Q: A tyrosine sits on a helix of the target, a bacterial DUF2249 domain-containing protein, and a 70-residue minibinder is modelled against it.

The target is: MTTTSTKTTVDVRTIAPRDRHPLIFGTFSSLAQDEALLLINDHDPKPLYYQFQAEHGGEFSWEYLEEGPDVWRVRIGRVAACCS

The starting binder is: QPETPYPDAFLKAVFSPREWANLQMLKRALREIRRKARLGIYTVDDAEAFRQGIRRMVHRILRRKAAAAQ

Predicted structure:
């Protein structure tokens, strides 16, 4: 149904918290339109959703694929602002 | 810890209404994230990373406004 395909997986469960944000946003910036990253986290990454909304509102998609309790998987896609 | 190093009166005067409303939403989100971190739902590191994200957003907006005034 969706045309967005997962290009890469970012598993932050073994990454120091300070390094997680740069890795996730860096990976997102490398995505082409309709590409996505799969985020794997050990808890609900909802705080990250708010950061995407603030910095890339209207330009990303957010889909929970697994909602815990031990593993959280979210597909974060790059959406054309566009249609334009 | 404050979400930004700038007084609210200054930011309100400089930000557009949408930017101001977005900042207020993020401040509310930070309070909830901190509350849930104390409950173990999020981590304290998540709350701090979120606060730093707010600070970066504010600095980026201010830089854009300074450039637009040139």
């Amino acid at each position: 149904m969706t045309t967005t395909s997962t290009k890469t997986t970012v598993d932050v469960r073994t990454i120091a918290p300070r390094d997680r944000h740069p890795l996730i946003f860096g990976t997102f910036s490398s995505l082409a339109q309709d590409e996505a990253l799969l985020l794997i986290n050990d808890h609900d990454p909802k705080p990250l959703y708010y950061q995407f909304q603030a910095e890339h509102g209207g330009e990303f998609s957010w889909e929970y694929l697994e909602e815990g309790p031990d593993v959280w998987r979210v597909r974060i896609g790059r959406v054309a602002a566009c249609c334009s | 810890q404050p979400e930004t190093p700038y007084p609210d009166a200054f930011l309100k005067a400089v930000f557009s209404p949408r930017e101001w409303a977005n900042l207020q939403m993020l401040k509310r989100a930070l309070r909830e994230i901190r509350r849930k971190a104390r409950l173990g739902i999020y981590t304290v590191d998540d709350a701090e990373a979120f606060r730093q994200g707010i600070r970066r957003m504010v600095h980026r907006i201010l830089r854009r406004k300074a450039a637009a005034a040139q």

How do they meet?

A: The binder's F50 rests against that tyrosine, target Y50, and its neighbour Q51. Binder I33 and Y42 cover target P47, while binder L26 meets target A54. All structures and binding outcomes here are computed, with no experiment behind them.

Q: Do the binder changes Y42A and F50A strengthen or weaken the complex?

A: They are predicted to weaken it. Binder Y42, in a loop, lies against target K46 and P47, and F50, on helix 3, against target Y50 and Q51. With both rings removed, the binder has no reliable placement, plausibly because too much packing surface is gone.

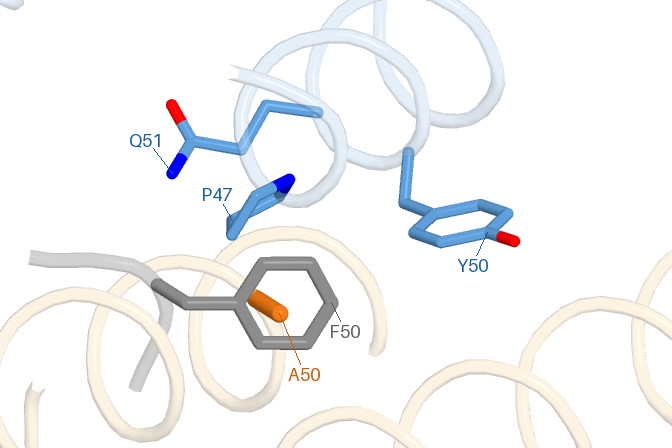
F50A is shown by target P47, Y50 and Q51, with the old side chain gray, the new one orange and target residues blue. These views use one predicted model apiece and draw its polar contacts as dashes; the text counts only contacts that most of the models share.

Q: Is the I33R, D45Y variant a poorer binder than the incumbent, the best design so far?

A: Yes, it is predicted to be poorer. Binder I33 and D45 originally meet target P47 and P17, respectively. A charged arginine may suit a proline ring less than isoleucine does, but the variant's position is too uncertain to tell.

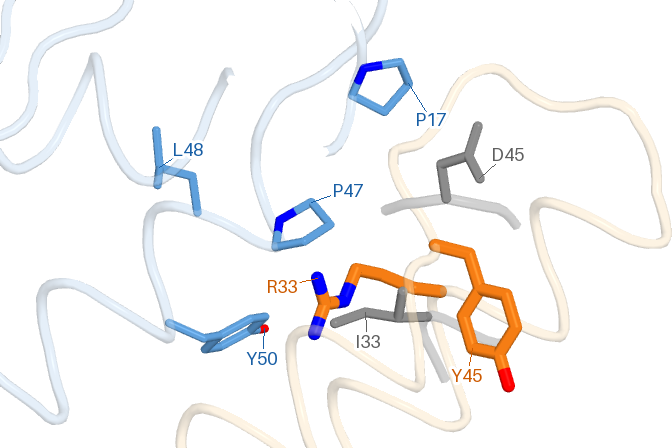
I33R and D45Y are laid onto the earlier pose, by target P17, P47, L48 and Y50.

Q: Is A29F with D46H expected to keep, gain or lose binding?

A: It is expected to lose binding. Binder A29, on helix 2, grazes target Y50, and D46, on helix 3, hydrogen-bonds to target H43. No dependable arrangement emerges for the new rings, so the cause stays open.

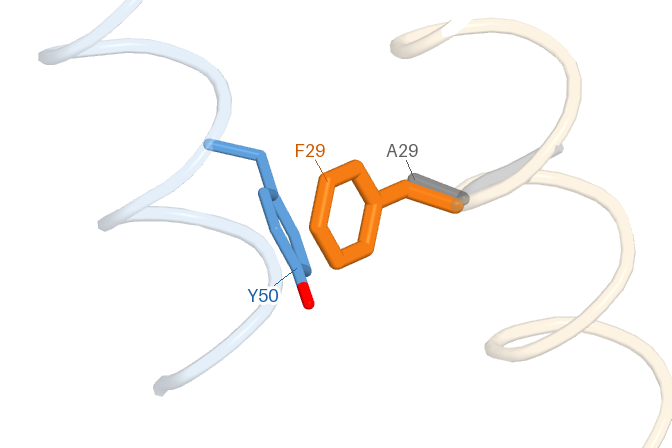
A29F is laid onto the earlier pose, beside target Y50.

Q: Can I order N22Y with Y42T without worrying about losing binding?

A: No, predicted binding drops. Binder N22, on helix 2, only brushes target A54, whereas Y42 covers target K46 and P47. Threonine may be too short to do likewise, though the variant's contacts are unresolved.

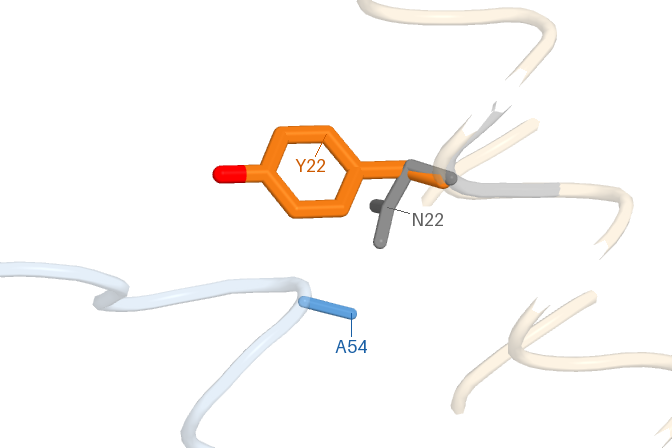
N22Y is laid onto the earlier pose, beside target A54.

Q: Do Y42D and R56V make the complex stronger or weaker?

A: Weaker, as modelled. The binder gives up the ring against target K46 and P47, along with a helix 3 arginine that skims target H21. Where the replacements sit is uncertain.

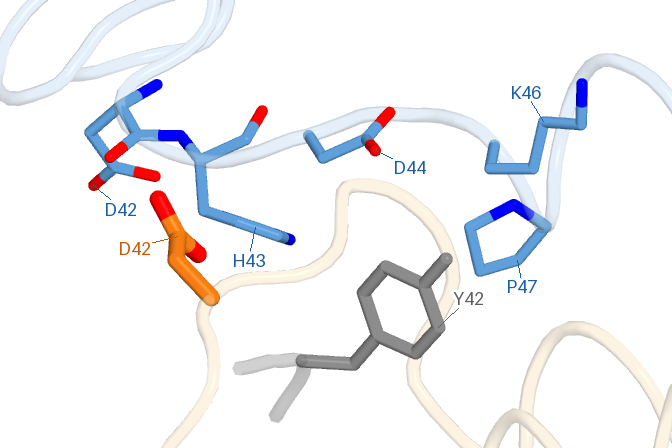
Y42D is laid onto the earlier pose, by target D42, H43, D44, K46 and P47.

Q: Does I41Y with F50Y bind more poorly than the incumbent?

A: Yes, according to the prediction. Binder I41, in the loop, has no lasting target contact, while F50Y adds a hydroxyl near target Y50 and Q51. That group may be hard to accommodate, but there is no trustworthy pose to check.

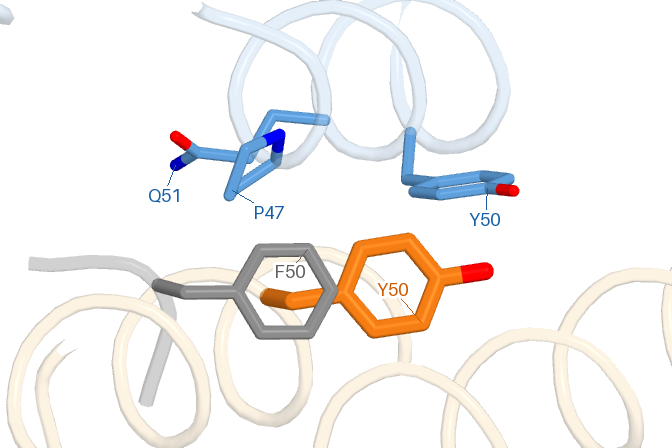
F50Y is shown with target P47, Y50 and Q51.

Q: Should A29G with Y42Q keep, gain or lose binding?

A: A loss is predicted. The binder's light touch on target Y50 and its ring against K46 and P47 give way to an ill-defined complex. Glycine might also loosen helix 2.

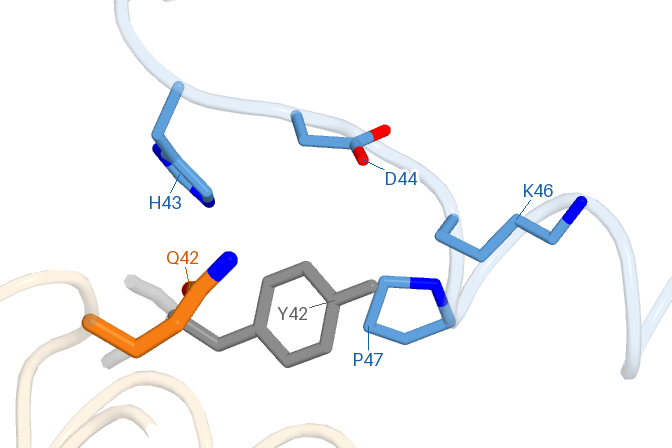
Y42Q is shown with target H43, D44, K46 and P47.

Q: Is A29E with D46K safe to order?

A: No, binding is expected to fall. A charge replaces the binder's methyl near target Y50, and the aspartate bonded to target H43 turns positive. The variant cannot be placed with confidence, so neither change takes the blame alone. The starting design remains the incumbent.

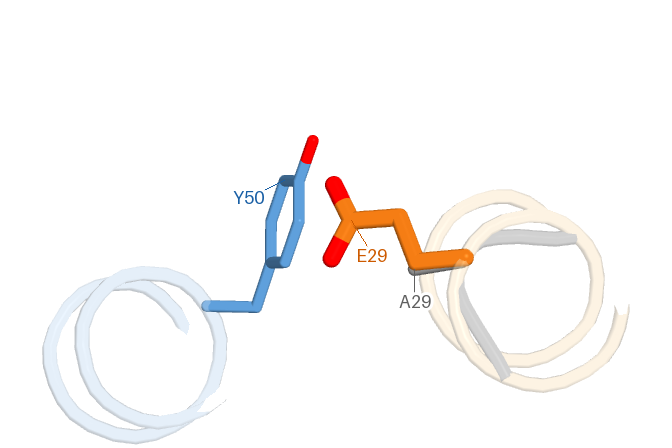
A29E is laid onto the earlier pose, beside target Y50.

Q: Do L26V and F50L strengthen or weaken the complex?

A: They strengthen it greatly in the prediction, and this becomes the incumbent. Binder L50 still packs against target Y50 and Q51, while V26 only brushes Y50, Q53 and A54. Binder M25 gains target Q53, and R60 hydrogen-bonds to the backbone of target A54. Binder A49 trades its backbone hydrogen bond to target Q51 for packing, D46 loses target H43, and Y42 loses target K46. Smaller side chains may let the helices settle differently.

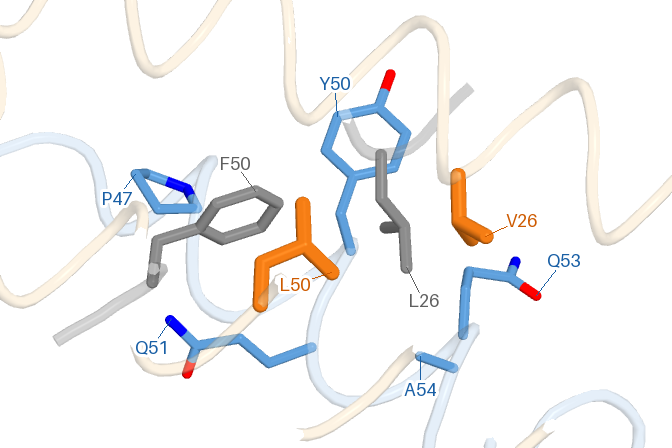
F50L and L26V are shown with target P47, Y50, Q51, Q53 and A54.

Q: Is I33M with G53R a poorer binder than this incumbent?

A: Yes, far poorer by prediction. Binder M33 keeps target P47 and adds Y50. Binder G53 hardly reaches target A54 and E55, whereas R53 meets target F25, hydrogen-bonds to Q51 and forms a salt bridge with E55. Binder A49 loses target Q51, so the added bulk may disturb the fit despite the new contacts.

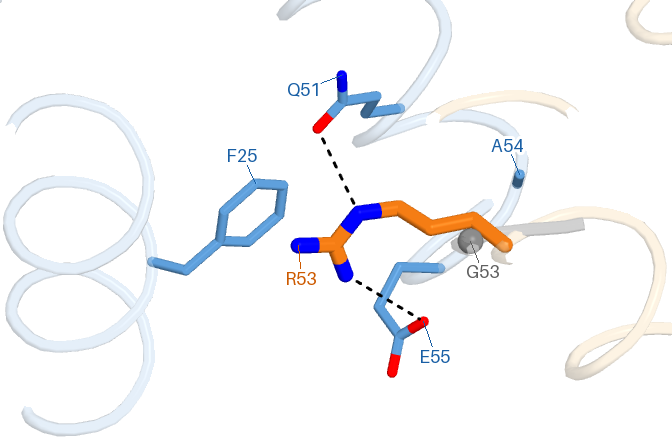
G53R is shown with target F25, Q51, A54 and E55.

Q: Are the binder changes P17A and V26L expected to keep, gain or lose binding?

A: They are expected to gain binding, and both carry forward. The restored L26 sits against target Y50 and A54, which valine only grazes, and binder M25 also gains target Y50. Binder position 17 has no persistent contact either way, though alanine might help helix 2 itself.

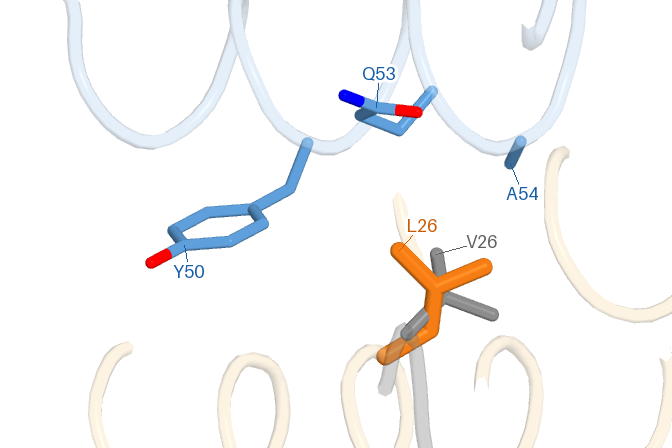
V26L is shown with target Y50, Q53 and A54.

Q: Can I order I33W with R56I without risking binding?

A: No, predicted binding falls sharply. Binder W33 still meets target P47, but I56 exchanges the salt bridge with target E55 for packing against H21, and the binder sits differently. Either the large ring or the missing charge could drive that shift.

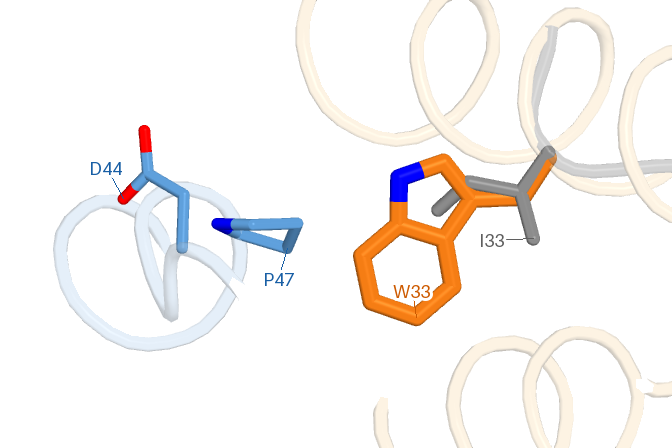
I33W is shown by target D44 and P47, with the old binder laid onto the new pose.

Q: Do L26I and A29Q tighten or loosen the complex?

A: They are predicted to loosen it. Binder I26 keeps target A54 but meets Q53 in place of Y50. Binder Q29 lies against target Y50, as alanine does in the incumbent, and A49 loses target Q51. Together with the valine trial, this hints that position 26 prefers leucine to a side chain branched near the backbone.

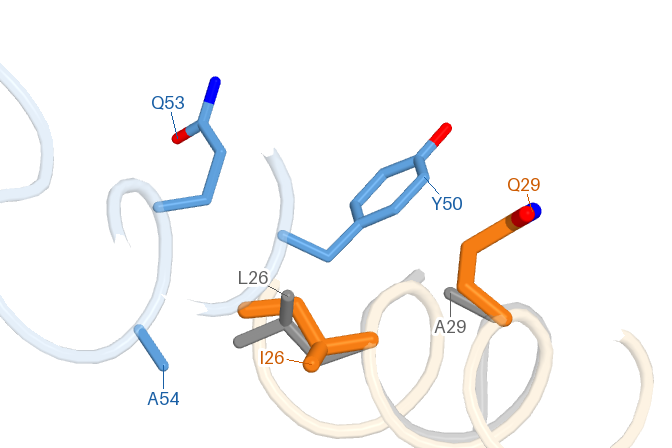
L26I and A29Q are shown with target Y50, Q53 and A54.

Q: Is I33Q with D45E poorer than the incumbent?

A: No, it is predicted to be about equivalent, and the incumbent stays. Binder Q33 keeps target P47. Binder D45 by now rests against target R18, and the longer E45 reaches P17 as well. Binder D46 adds a hydrogen bond to target Q51, without evident net benefit.

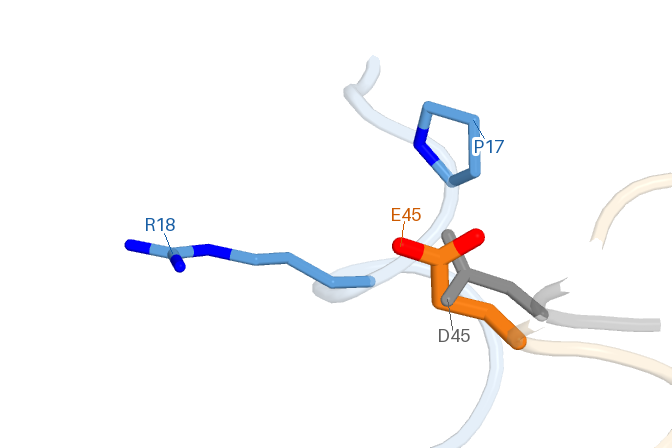
D45E is shown with target P17 and R18.

Q: Would D46E with L50F keep, gain or lose binding?

A: It is expected to lose binding. Binder E46 retains target P47 and hydrogen-bonds to H43, but F50 holds only target Y50, losing Q51. Binder I33 gains target Y50 and Y42 gains target K46, while M25 and L26 lose target Y50 and A49 loses target Q51. The larger ring may push its neighbours out of place.

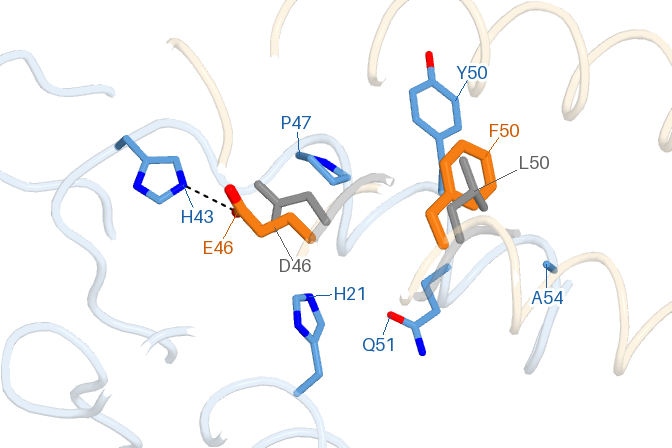
D46E and L50F are shown with target H21, H43, P47, Y50, Q51 and A54.

Q: Can I order I54K with R56K and count on keeping binding?

A: No, a large drop is predicted. Binder K54, like isoleucine, scarcely touches target A54. Binder K56 loses the salt bridge to target E55, and A49 loses target Q51. Positive charge alone seems insufficient at 56, though lysine at 54 could also unsettle helix 3.

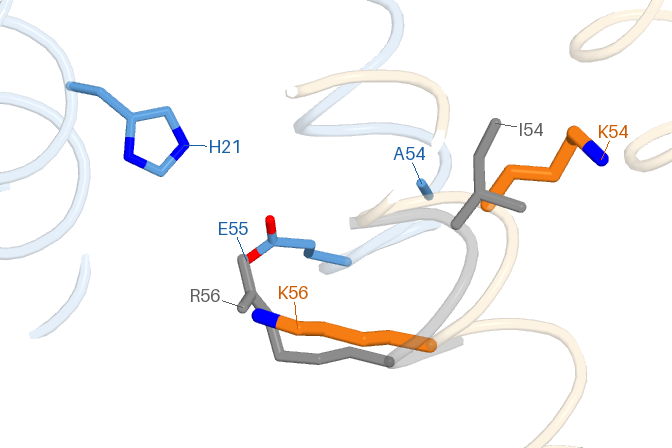
R56K and I54K are shown with target H21, A54 and E55.

Q: Do R56M and M57L strengthen or weaken the complex?

A: Neither, as modelled, so the incumbent stays. Binder M56 packs against target E55 in place of the salt bridge, and L57 touches target A54 more lightly than methionine does. The bridge therefore seems dispensable when a long side chain maintains contact.

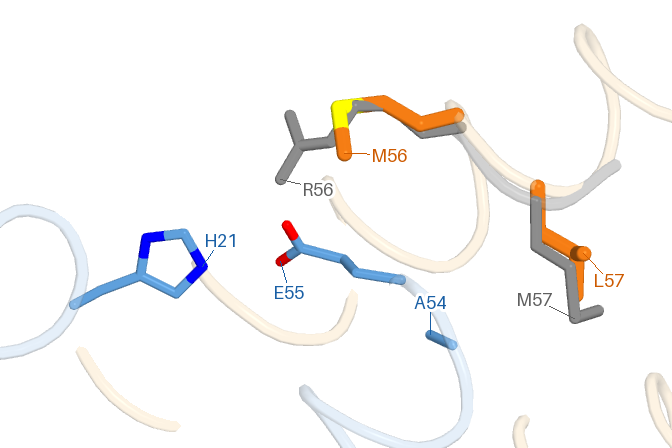
R56M and M57L are shown with target H21, A54 and E55.

Q: Is Y42L with L50N a poorer binder than the incumbent?

A: Yes, much poorer in the prediction. Binder L42 still covers target P47, but N50 trades packing against target Y50 and Q51 for a hydrogen bond to the P47 backbone. Binder D45 loses target R18 and A49 loses target Q51, although R60 gains a salt bridge with target E55. The polar contacts apparently cannot replace the lost packing.

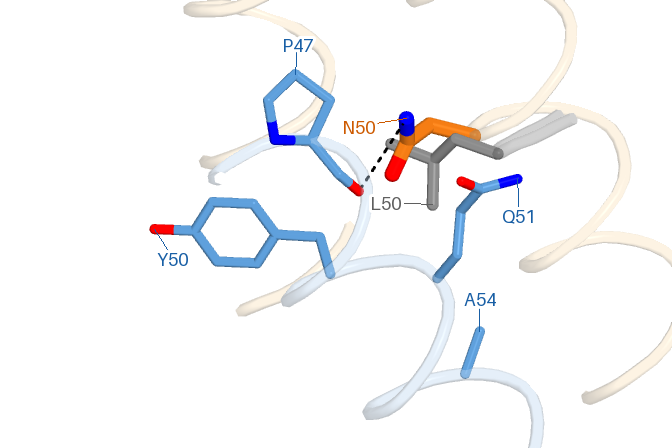
L50N is shown with target P47, Y50, Q51 and A54.

Q: Is D45L with M57F expected to keep, gain or lose binding?

A: A gain is expected, and both changes are kept. Binder L45 lies against target P17 and R18, where aspartate meets only R18, while F57 has less contact with target A54 than methionine does. Glutamate at 45 reaches the same pair without a gain, so leucine's nonpolar surface may matter, though this trial does not isolate it.

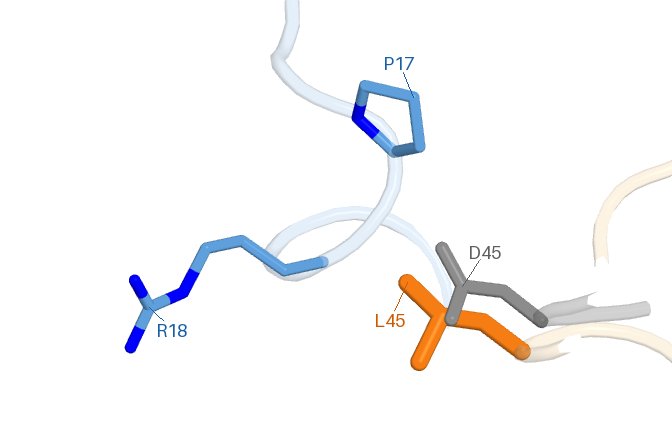
D45L is shown with target P17 and R18.

Q: Which design is best overall?

A: That last one, carrying P17A, D45L, F50L and M57F. It has a confidently modelled interface and is predicted to bind far better than the start.

Its sequence is: QPETPYPDAFLKAVFSAREWANLQMLKRALREIRRKARLGIYTVLDAEALRQGIRRFVHRILRRKAAAAQ

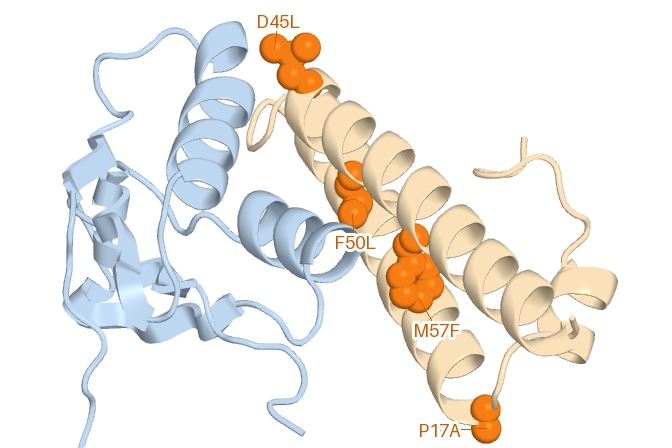
The whole final complex shows the target in pale blue and the binder in pale orange, with side chains that differ from the start as orange spheres.

Q: What does this target want from a binder?

A: The predictions favor moderately sized nonpolar side chains around target Y50, Q51 and A54: leucine at binder 50 and 26, supported by M25 and the small A29 and A49. Binder I33, Y42 and D46 cover target P47, with glutamine apparently tolerated at 33, and L45 suits target P17 and R18. Binder R60 bonds to the backbone of target A54, and position 56 seems to need enough reach for target E55, as arginine or methionine provides.

Because the changes come in pairs, the cautions are inferences. The predictions lean against aromatic, polar or tiny residues at binder 50, arginine or tryptophan at 33, bulk at 53, and new polar contacts that come at the cost of packing against target Y50 and Q51.